Q: The target is a NifU family protein from Trebonia: MQDIASMLAADGYNLAVEELGHRVALTVSPGPEACEDCLVPKDVFRGIAAHQLGIEGDLIDITYPADLPGYQGSTH

The starting antibody Fv is: VH: EVKLVESGGGLVKPGGSLKLSCAASGFDFSLFFMSWVRQTPEKRLEWVATIFLDNDLQYSLDSVKGRFTFFRDNARNTLYLQMSSLRSEDTAMYFCSRNGFGSELEYWGQGTLVTVSS VL: DVLMTQTPLSLPVGLGDQASISCRSSQSLLESSGFNYLEWYLQKPGQSPKLLIYKASRRYSGVPDRFSGSGSGTDFTLKISRVEAEDLGVYYCFQSLTYPLTFGGGTKLEIK

This is the structural model for those sequences.
């Protein structure tokens, strides 16, 4: 997960990882310089995360910035 | 400045092999997905493969599976395409591209020509 | 696989005219996060393709504002409000949502 977190940080995003029993919740949140429209589709991100975590993709929940309350767009 | 330079194209007979290279500079290669795209003589564009952050996660066209091997060397900032069992329909200009994190094909090289002909 | 259909295949225009190019996908490109994963590329003669529009409607850096993209779901349009000679070439739409990723067949913009 650290390689994914480093990639997201390069585009101005923070990654939070929460283990909930057998499930994993991944939250992508924007930093001050995040490009709001620079994220891959959730299903692509899930595939990458499943590969790196070694678990089934259906055990992974993904939250993107547009899902978060109060999200503002990129200052791009 | 982002720069991508493809090489290794040439004329080859059906059933033959070629290895294409894409030398990358001007960015941290290890942080970006990379793709191969080809353009046929009829000017149709066809996505061929995307290699994510390591060589174990990639997608590719079904028609090239088992014949093409895609490899990135992060230490050398180079993307590779090893082609084997080449067919006439593989004739194309082959481009490498750096993906933006949003899946778009943001930067393209100038291409290298592969001609498969008897 | 997602089929991308562009119309017209060839679009002759006069300089200064407006141009409109259509792209239809066989599946919705609207993802649950609210983005349409649809791009437009221009390939000028003798050059590599260049990104014009991403996420259906966002102009890439350095692209003149006479280019605009619109649409959602399965129907997308690229408009050029005043065609200049440098705009001539082949335009491709591209879906970046579902693997295998796929291009439209291209629209050649040419002088009438």
């Amino acid at each position: 997960m650290q390689d994914i977190a480093s990639m997201l940080a390069a585009d101005g995003y923070n990654l939070a990882v929460e283990e909930l029993g057998h499930r994993v919740a991944l939250t992508v949140s924007p930093g001050p310089e995040a490009c709001e429209d620079c994220l891959v589709p959730k299903d692509v991100f899930r595939g990458i995360a499943a590969h790196q975590l070694g678990i089934e993709g259906d055990l992974i929940d993904i939250t993107y910035p547009a899902d978060l309350p109060g999200y503002q767009g990129s200052t791009h | 400045e982002v720069k991508l330079v493809e090489s290794g194209g040439g004329l080859v007979k059906p059933g033959g092999s070629l290895k294409l290279s894409c030398a990358a500079s001007g960015f941290d290669f290890s942080l970006f997905f990379m793709s191969w795209v080809r353009q046929t003589p009829e000017k149709r564009l066809e996505w061929v493969a995307t290699i994510f952050l390591d060589n174990d996660l990639q997608y590719s066209l079904d028609s090239v599976k088992g014949r093409f091997t895609f490899f990135r060397d992060n230490a050398r900032n180079t993307l590779y395409l090893q082609m084997s069992s080449l067919r006439s329909e593989d004739t194309a200009m082959y481009f490498c591209s750096r993906n933006g994190f949003g899946s778009e094909l943001e930067y393209w090289g100038q291409g290298t020509l592969v001609t498969v002909s008897s | 696989d997602v089929l991308m259909t562009q119309t017209p295949l060839s679009l002759p225009v006069g300089l200064g005219d407006q141009a409109s190019i259509s792209c239809r996908s066989s599946q919705s490109l609207l993802e649950s996060s609210g983005f349409n994963y649809l791009e437009w590329y221009l390939q000028k003669p003798g050059q590599s393709p260049k990104l014009l529009i991403y996420k259906a409607s966002r102009r890439y850096s350095g692209v003149p504002d006479r280019f605009s993209g619109s649409g959602s779901g399965t129907d997308f349009t690229l408009k050029i409000s005043r065609v200049e000679a440098e705009d001539l070439g082949v335009y491709y739409c591209f879906q970046s949502l579902t693997y295998p990723l796929t291009f439209g067949g291209g629209t050649k913009l040419e002088i009438k």

A: All structures and binding changes here come from a computational model's predictions, not from measurements.

Q: Numbering sequentially along the heavy (H:) and light (L:) chains, does H:F33L improve complementarity with the target?

A: No, predicted binding worsens. H:Phe33, in CDR-H1, rests against the target's Met7 and Ile48. Leucine may be too small for this hydrophobic patch, though its placement is uncertain. The starting design remains the reference, meaning the best so far.

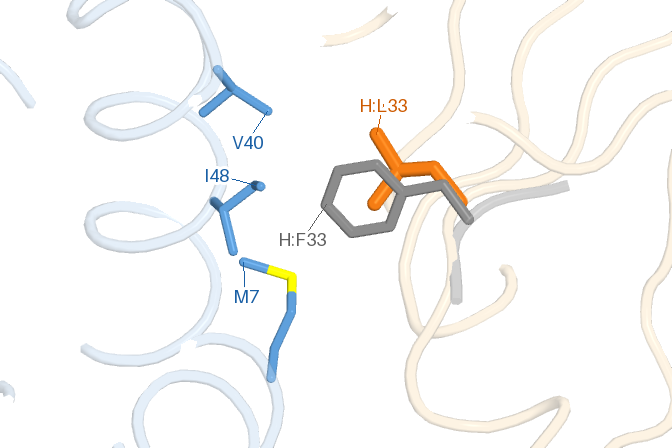
H:F33L (old side chain gray, new orange) beside target Met7, Val40 and Ile48 (blue). Here and below, any dashes link polar atoms that lie close in one sampled model; some don't hold up in repeat predictions, and the text doesn't count them.

Q: Which direction does affinity move with L:Y37I and L:Y99V?

A: Downward, in the prediction. L:Tyr37, in CDR-L1, hydrogen-bonds to the target's backbone at Leu39 and Val40, while L:Tyr99 contacts target Val44. Both replacements are shorter and lack a hydroxyl, but no reliable pose shows which matters.

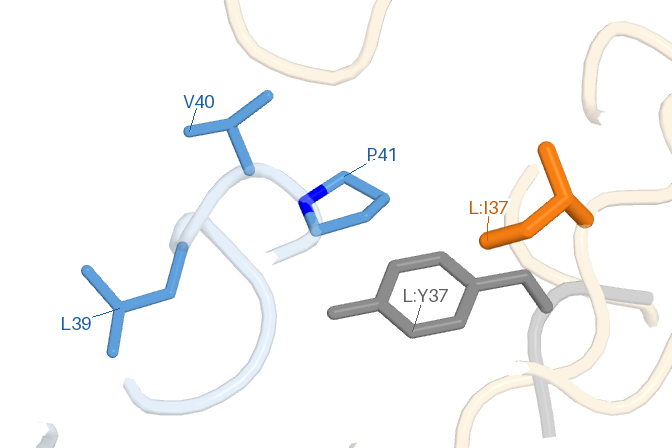
L:Y37I beside target Leu39, Val40 and Pro41.

Q: True or false: the H:L53Q, L:E31D variant binds less tightly than the reference.

A: False; predicted binding is roughly equal. In CDR-H2, glutamine gives up target Met7 but hydrogen-bonds to Gln52 and the Asp3 backbone. The shorter L:Asp31 loses glutamate's hydrogen bond to the target's Lys42 backbone. Gains and losses may cancel, and neither swap is kept.

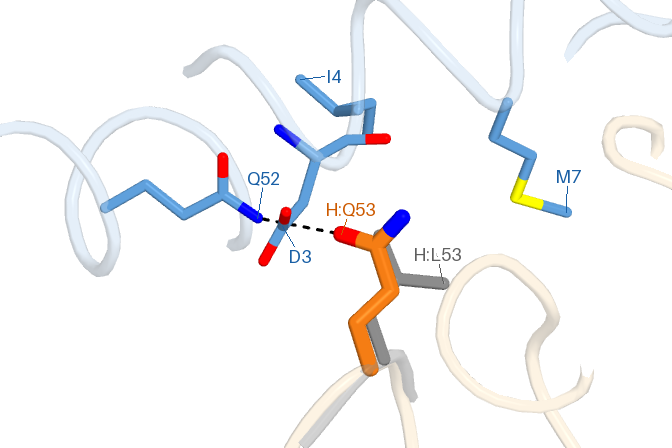
H:L53Q beside target Asp3, Ile4, Met7 and Gln52.

Q: If we introduced H:D54N, should we expect improvement?

A: No, expect no meaningful change. H:Asp54 only grazes target His51, and asparagine only grazes Asp3 and Gln52, so the charge seems unimportant. The reference stands.

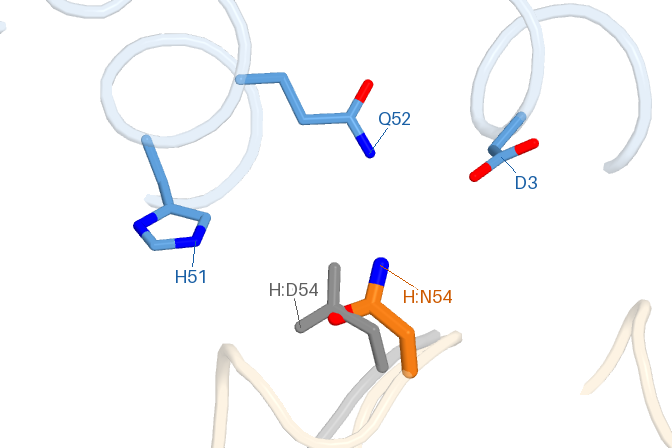
H:D54N beside target Asp3, His51 and Gln52.

Q: What do L:S32A and L:Y37M do to binding?

A: They weaken predicted binding, leaving the pose uncertain. L:Ser32 hardly reaches target Lys42, so the likelier cause is L:Met37, which cannot reproduce tyrosine's hydrogen bonds to the target's backbone.

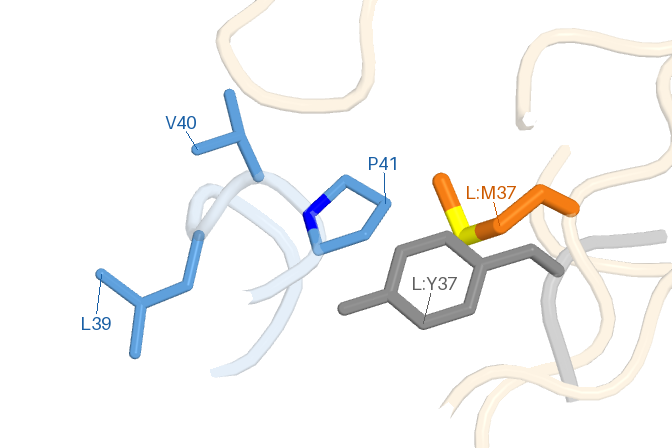
L:Y37M beside target Leu39, Val40 and Pro41.

Q: Is binding gained or reduced with L:F35M?

A: Gained, by a large predicted margin, making this the reference. In CDR-L1, phenylalanine meets only target Asp37, whereas methionine also reaches Tyr64, perhaps thanks to its flexibility. Across the interface, H:Phe101 trades target Asp11 for Val40 and Phe45, and H:Gly102 loses its backbone hydrogen bond to Cys38.

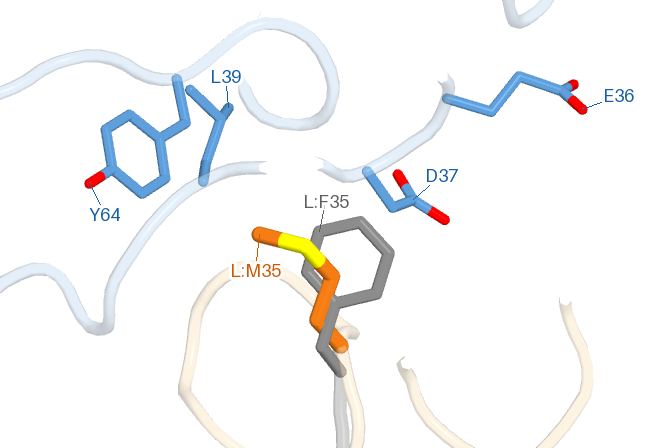
L:F35M beside target Glu36, Asp37, Leu39 and Tyr64.

Q: Do H:G102V and L:K55W improve complementarity?

A: No, predicted binding worsens sharply, without a dependable pose. H:Gly102, in CDR-H3, skirts the target's Cys38–Val40 loop, where valine may not fit. Tryptophan adds bulk where L:Lys55 hydrogen-bonds to the target's Asp37 backbone. Either could be responsible.

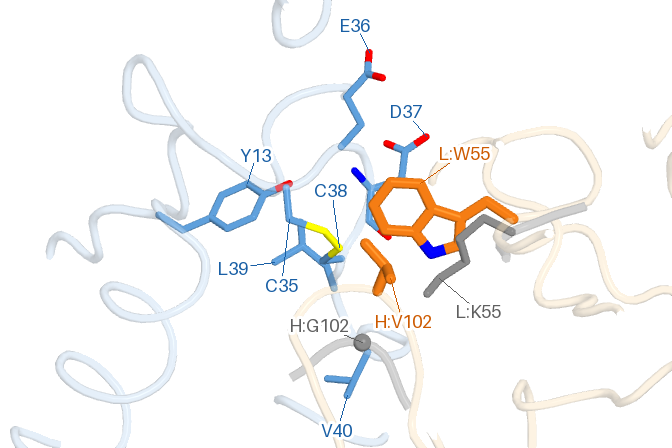
L:K55W and H:G102V laid onto the reference's pose, near target Glu36, Asp37, Cys38, Leu39 and Val40.

Q: Which way does affinity move with L:R58Y?

A: The prediction is downward. L:Arg58, in CDR-L2, forms salt bridges with target Glu36 and Asp37. Tyrosine hydrogen-bonds to Asp37 but is uncharged, probably a poor exchange beside this acidic pair. L:Lys55 also loses its hydrogen bond.

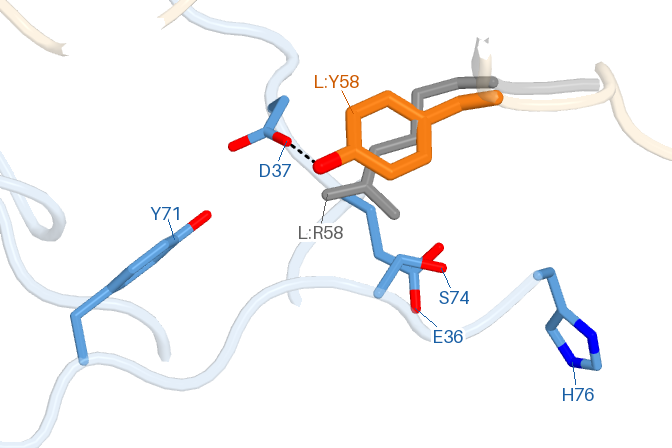
L:R58Y beside target Glu36 and Asp37.

Q: True or false: the H:G102W, L:Y54V variant binds less tightly than the reference.

A: True, it is predicted to bind far less tightly, and its pose is unresolved. Tryptophan may crowd the target loop beside H:Gly102. Valine cannot supply the hydrogen bond from framework L:Tyr54 to the target's Glu36 backbone.

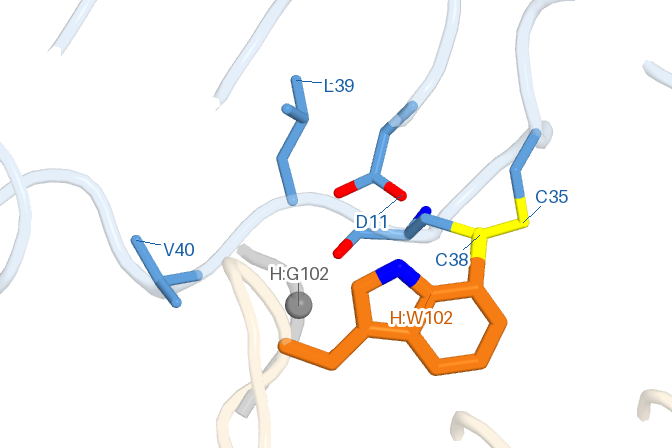
H:G102W beside target Cys38, Leu39 and Val40.

Q: If we introduced H:S103D and L:S32W, should we expect improvement?

A: No, expect a steep decline. H:Ser103 lies lightly against target Val40 and Pro41, and L:Ser32 against Lys42. A charge beside nonpolar residues or a bulky ring could each be costly, but the pose is too uncertain to say.

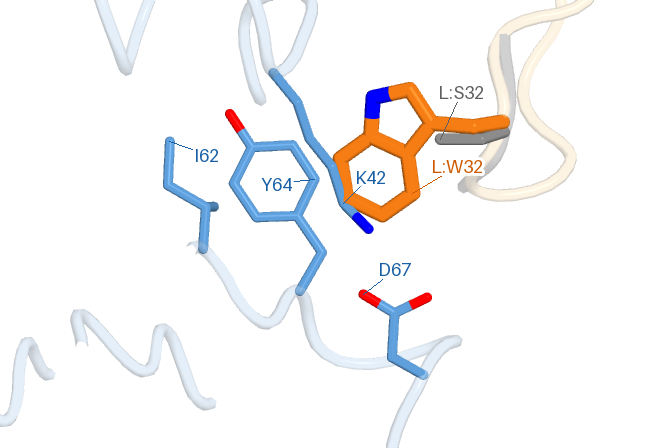
L:S32W laid onto the reference's pose, near target Lys42, Ile62, Tyr64 and Asp67.

Q: What do L:S32T and L:Y37R do to binding?

A: They greatly weaken predicted binding. Threonine is a modest change, while arginine puts a charge where L:Tyr37 lies against target Leu39, Val40 and Pro41. That makes arginine the likelier cause, though no trustworthy pose confirms it.

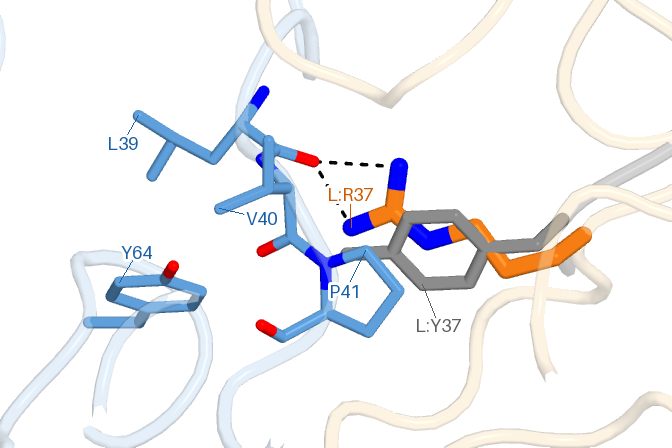
L:Y37R beside target Leu39, Val40, Pro41 and Tyr64.

Q: Is binding gained or reduced with H:E104R and L:M35F?

A: Greatly reduced, in the model. H:Arg104 leans on target Cys38, which glutamate only brushes. Restoring L:Phe35 forfeits target Tyr64, and L:Arg58 loses its salt bridge to Glu36. Undoing the methionine's earlier gain plausibly contributes, but the charge reversal may too.

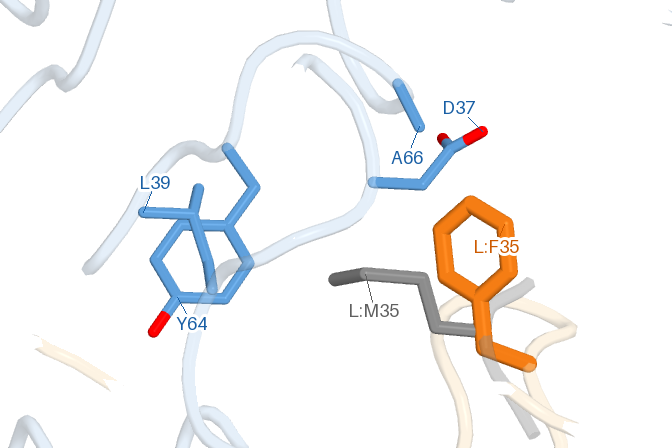
L:M35F beside target Asp37, Leu39, Tyr64 and Ala66.

Q: Does L:R58K improve complementarity?

A: No, predicted binding is essentially unchanged. Lysine preserves the salt bridges to target Glu36 and Asp37. Set against the tyrosine result, this suggests that positive charge is what counts. The reference keeps arginine.

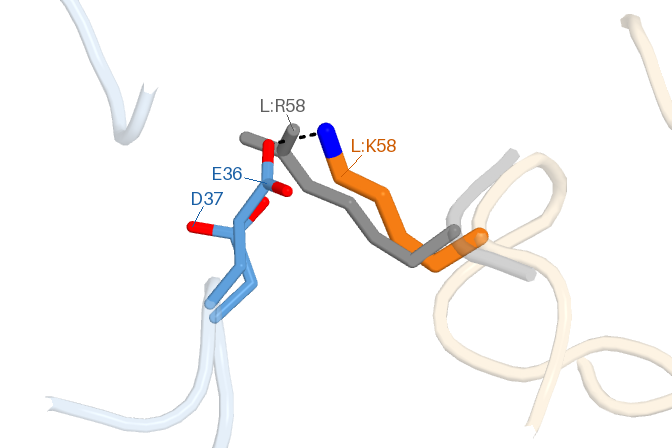
L:R58K beside target Glu36 and Asp37.

Q: Which direction does affinity move with H:D54L and H:L57F?

A: Far upward, in the prediction, and both swaps enter the reference. H:Phe57 retains leucine's contacts with target Ile48 and His51 and adds Gly47, where the lack of a side chain may let a ring approach the helix. H:Leu54 only skims target Asp3, and H:Asp56 takes over H:Asp54's hydrogen bond to His51.

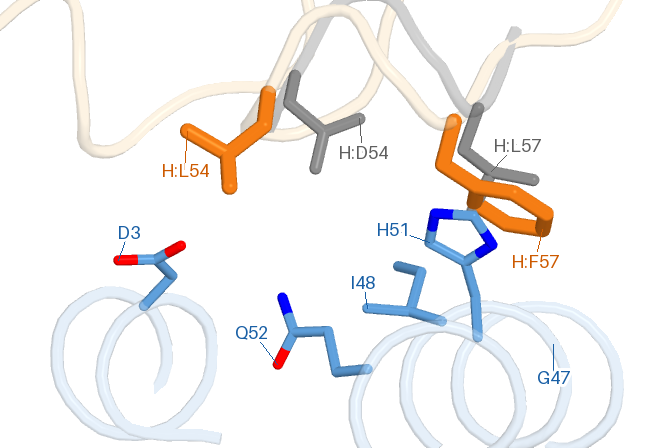
H:L57F and H:D54L beside target Asp3, Gly47, Ile48, His51 and Gln52.

Q: True or false: the H:L53F, H:S103N variant binds less tightly than the reference.

A: False; it is predicted to bind more tightly and becomes the reference. H:Phe53 keeps leucine's contacts with target Asp3, Ile4 and Met7 and extends to Ile48, bridging two helices. H:Asn103 settles against target Pro41, which serine hardly reaches. The swaps arrive together, so neither gets sole credit.

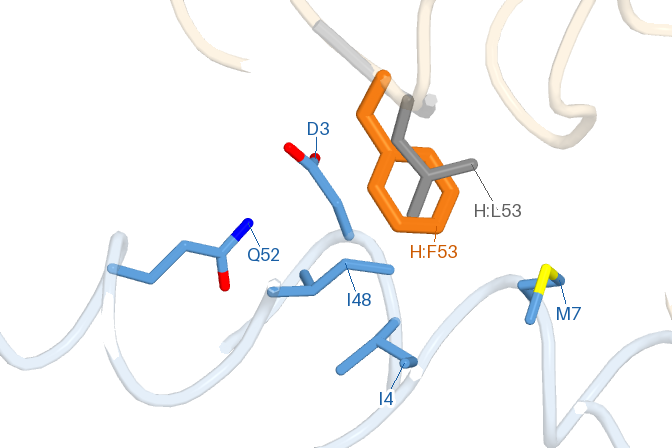
H:L53F beside target Asp3, Ile4, Met7, Ile48 and Gln52.

Q: If we introduced H:G102R and L:Y37F, should we expect improvement?

A: No, expect a large decline. L:Phe37 still covers target Val40 and Pro41 but, lacking the hydroxyl, loses the hydrogen bonds to the target's backbone. H:Arg102 presses on target Cys38 where glycine has no side chain. Both may contribute.

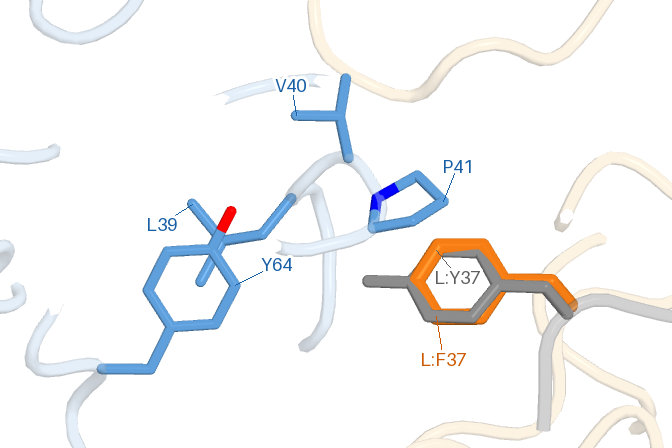
L:Y37F beside target Leu39, Val40, Pro41 and Tyr64.

Q: What does H:L54D do to binding?

A: Nothing notable; predicted binding holds steady, although H:Asp56 loses its hold on target His51. Neither residue at H:54 makes much contact, which points to H:Phe57 as the main source of the earlier paired gain. Leucine stays.

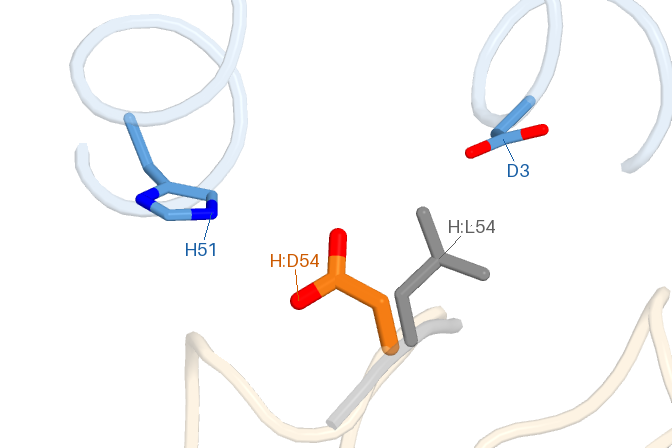
H:L54D beside target Asp3 and His51.

Q: Which design is best overall?

A: The one carrying L:F35M, H:D54L, H:L57F, H:L53F and H:S103N. It has a confidently modelled interface and is predicted to bind far better than the start: VH: EVKLVESGGGLVKPGGSLKLSCAASGFDFSLFFMSWVRQTPEKRLEWVATIFFLNDFQYSLDSVKGRFTFFRDNARNTLYLQMSSLRSEDTAMYFCSRNGFGNELEYWGQGTLVTVSS VL: DVLMTQTPLSLPVGLGDQASISCRSSQSLLESSGMNYLEWYLQKPGQSPKLLIYKASRRYSGVPDRFSGSGSGTDFTLKISRVEAEDLGVYYCFQSLTYPLTFGGGTKLEIK

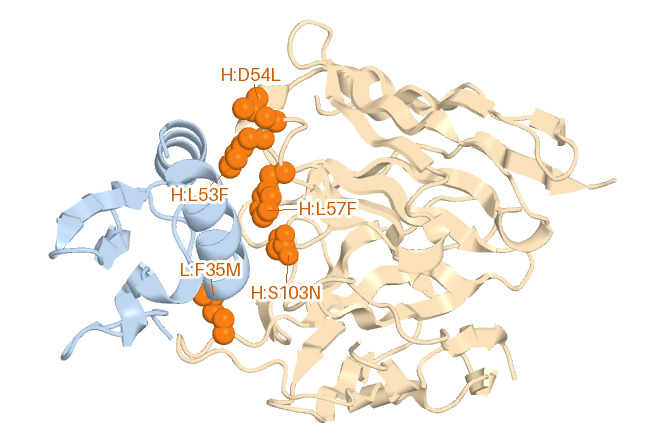
The final complex, with the target pale blue, the binder pale orange and side chains that differ from the start as orange spheres.

Q: What does this target want from a binder?

A: The predictions favor aromatic rings against its helices: H:Phe33 and H:Phe53 on target Met7 and Ile48, and H:Phe57 along Gly47, Ile48 and His51. H:Phe101, never varied, also covers Met7 and makes a backbone hydrogen bond with Val40.

Along the target's loops, they favor flexible L:Met35 reaching Tyr64, and arginine or lysine at L:58 facing Glu36 and Asp37. They also support keeping L:Tyr37 for its hydrogen bonds to the target's backbone, and H:Gly102 for its small size. Every variant altering either fares worse, though always alongside another swap.

H:54 tolerates aspartate, asparagine or leucine. The predictions argue against shrinking H:Phe33, removing the charge at L:58, losing the hydroxyl at L:37, or adding bulk at H:102.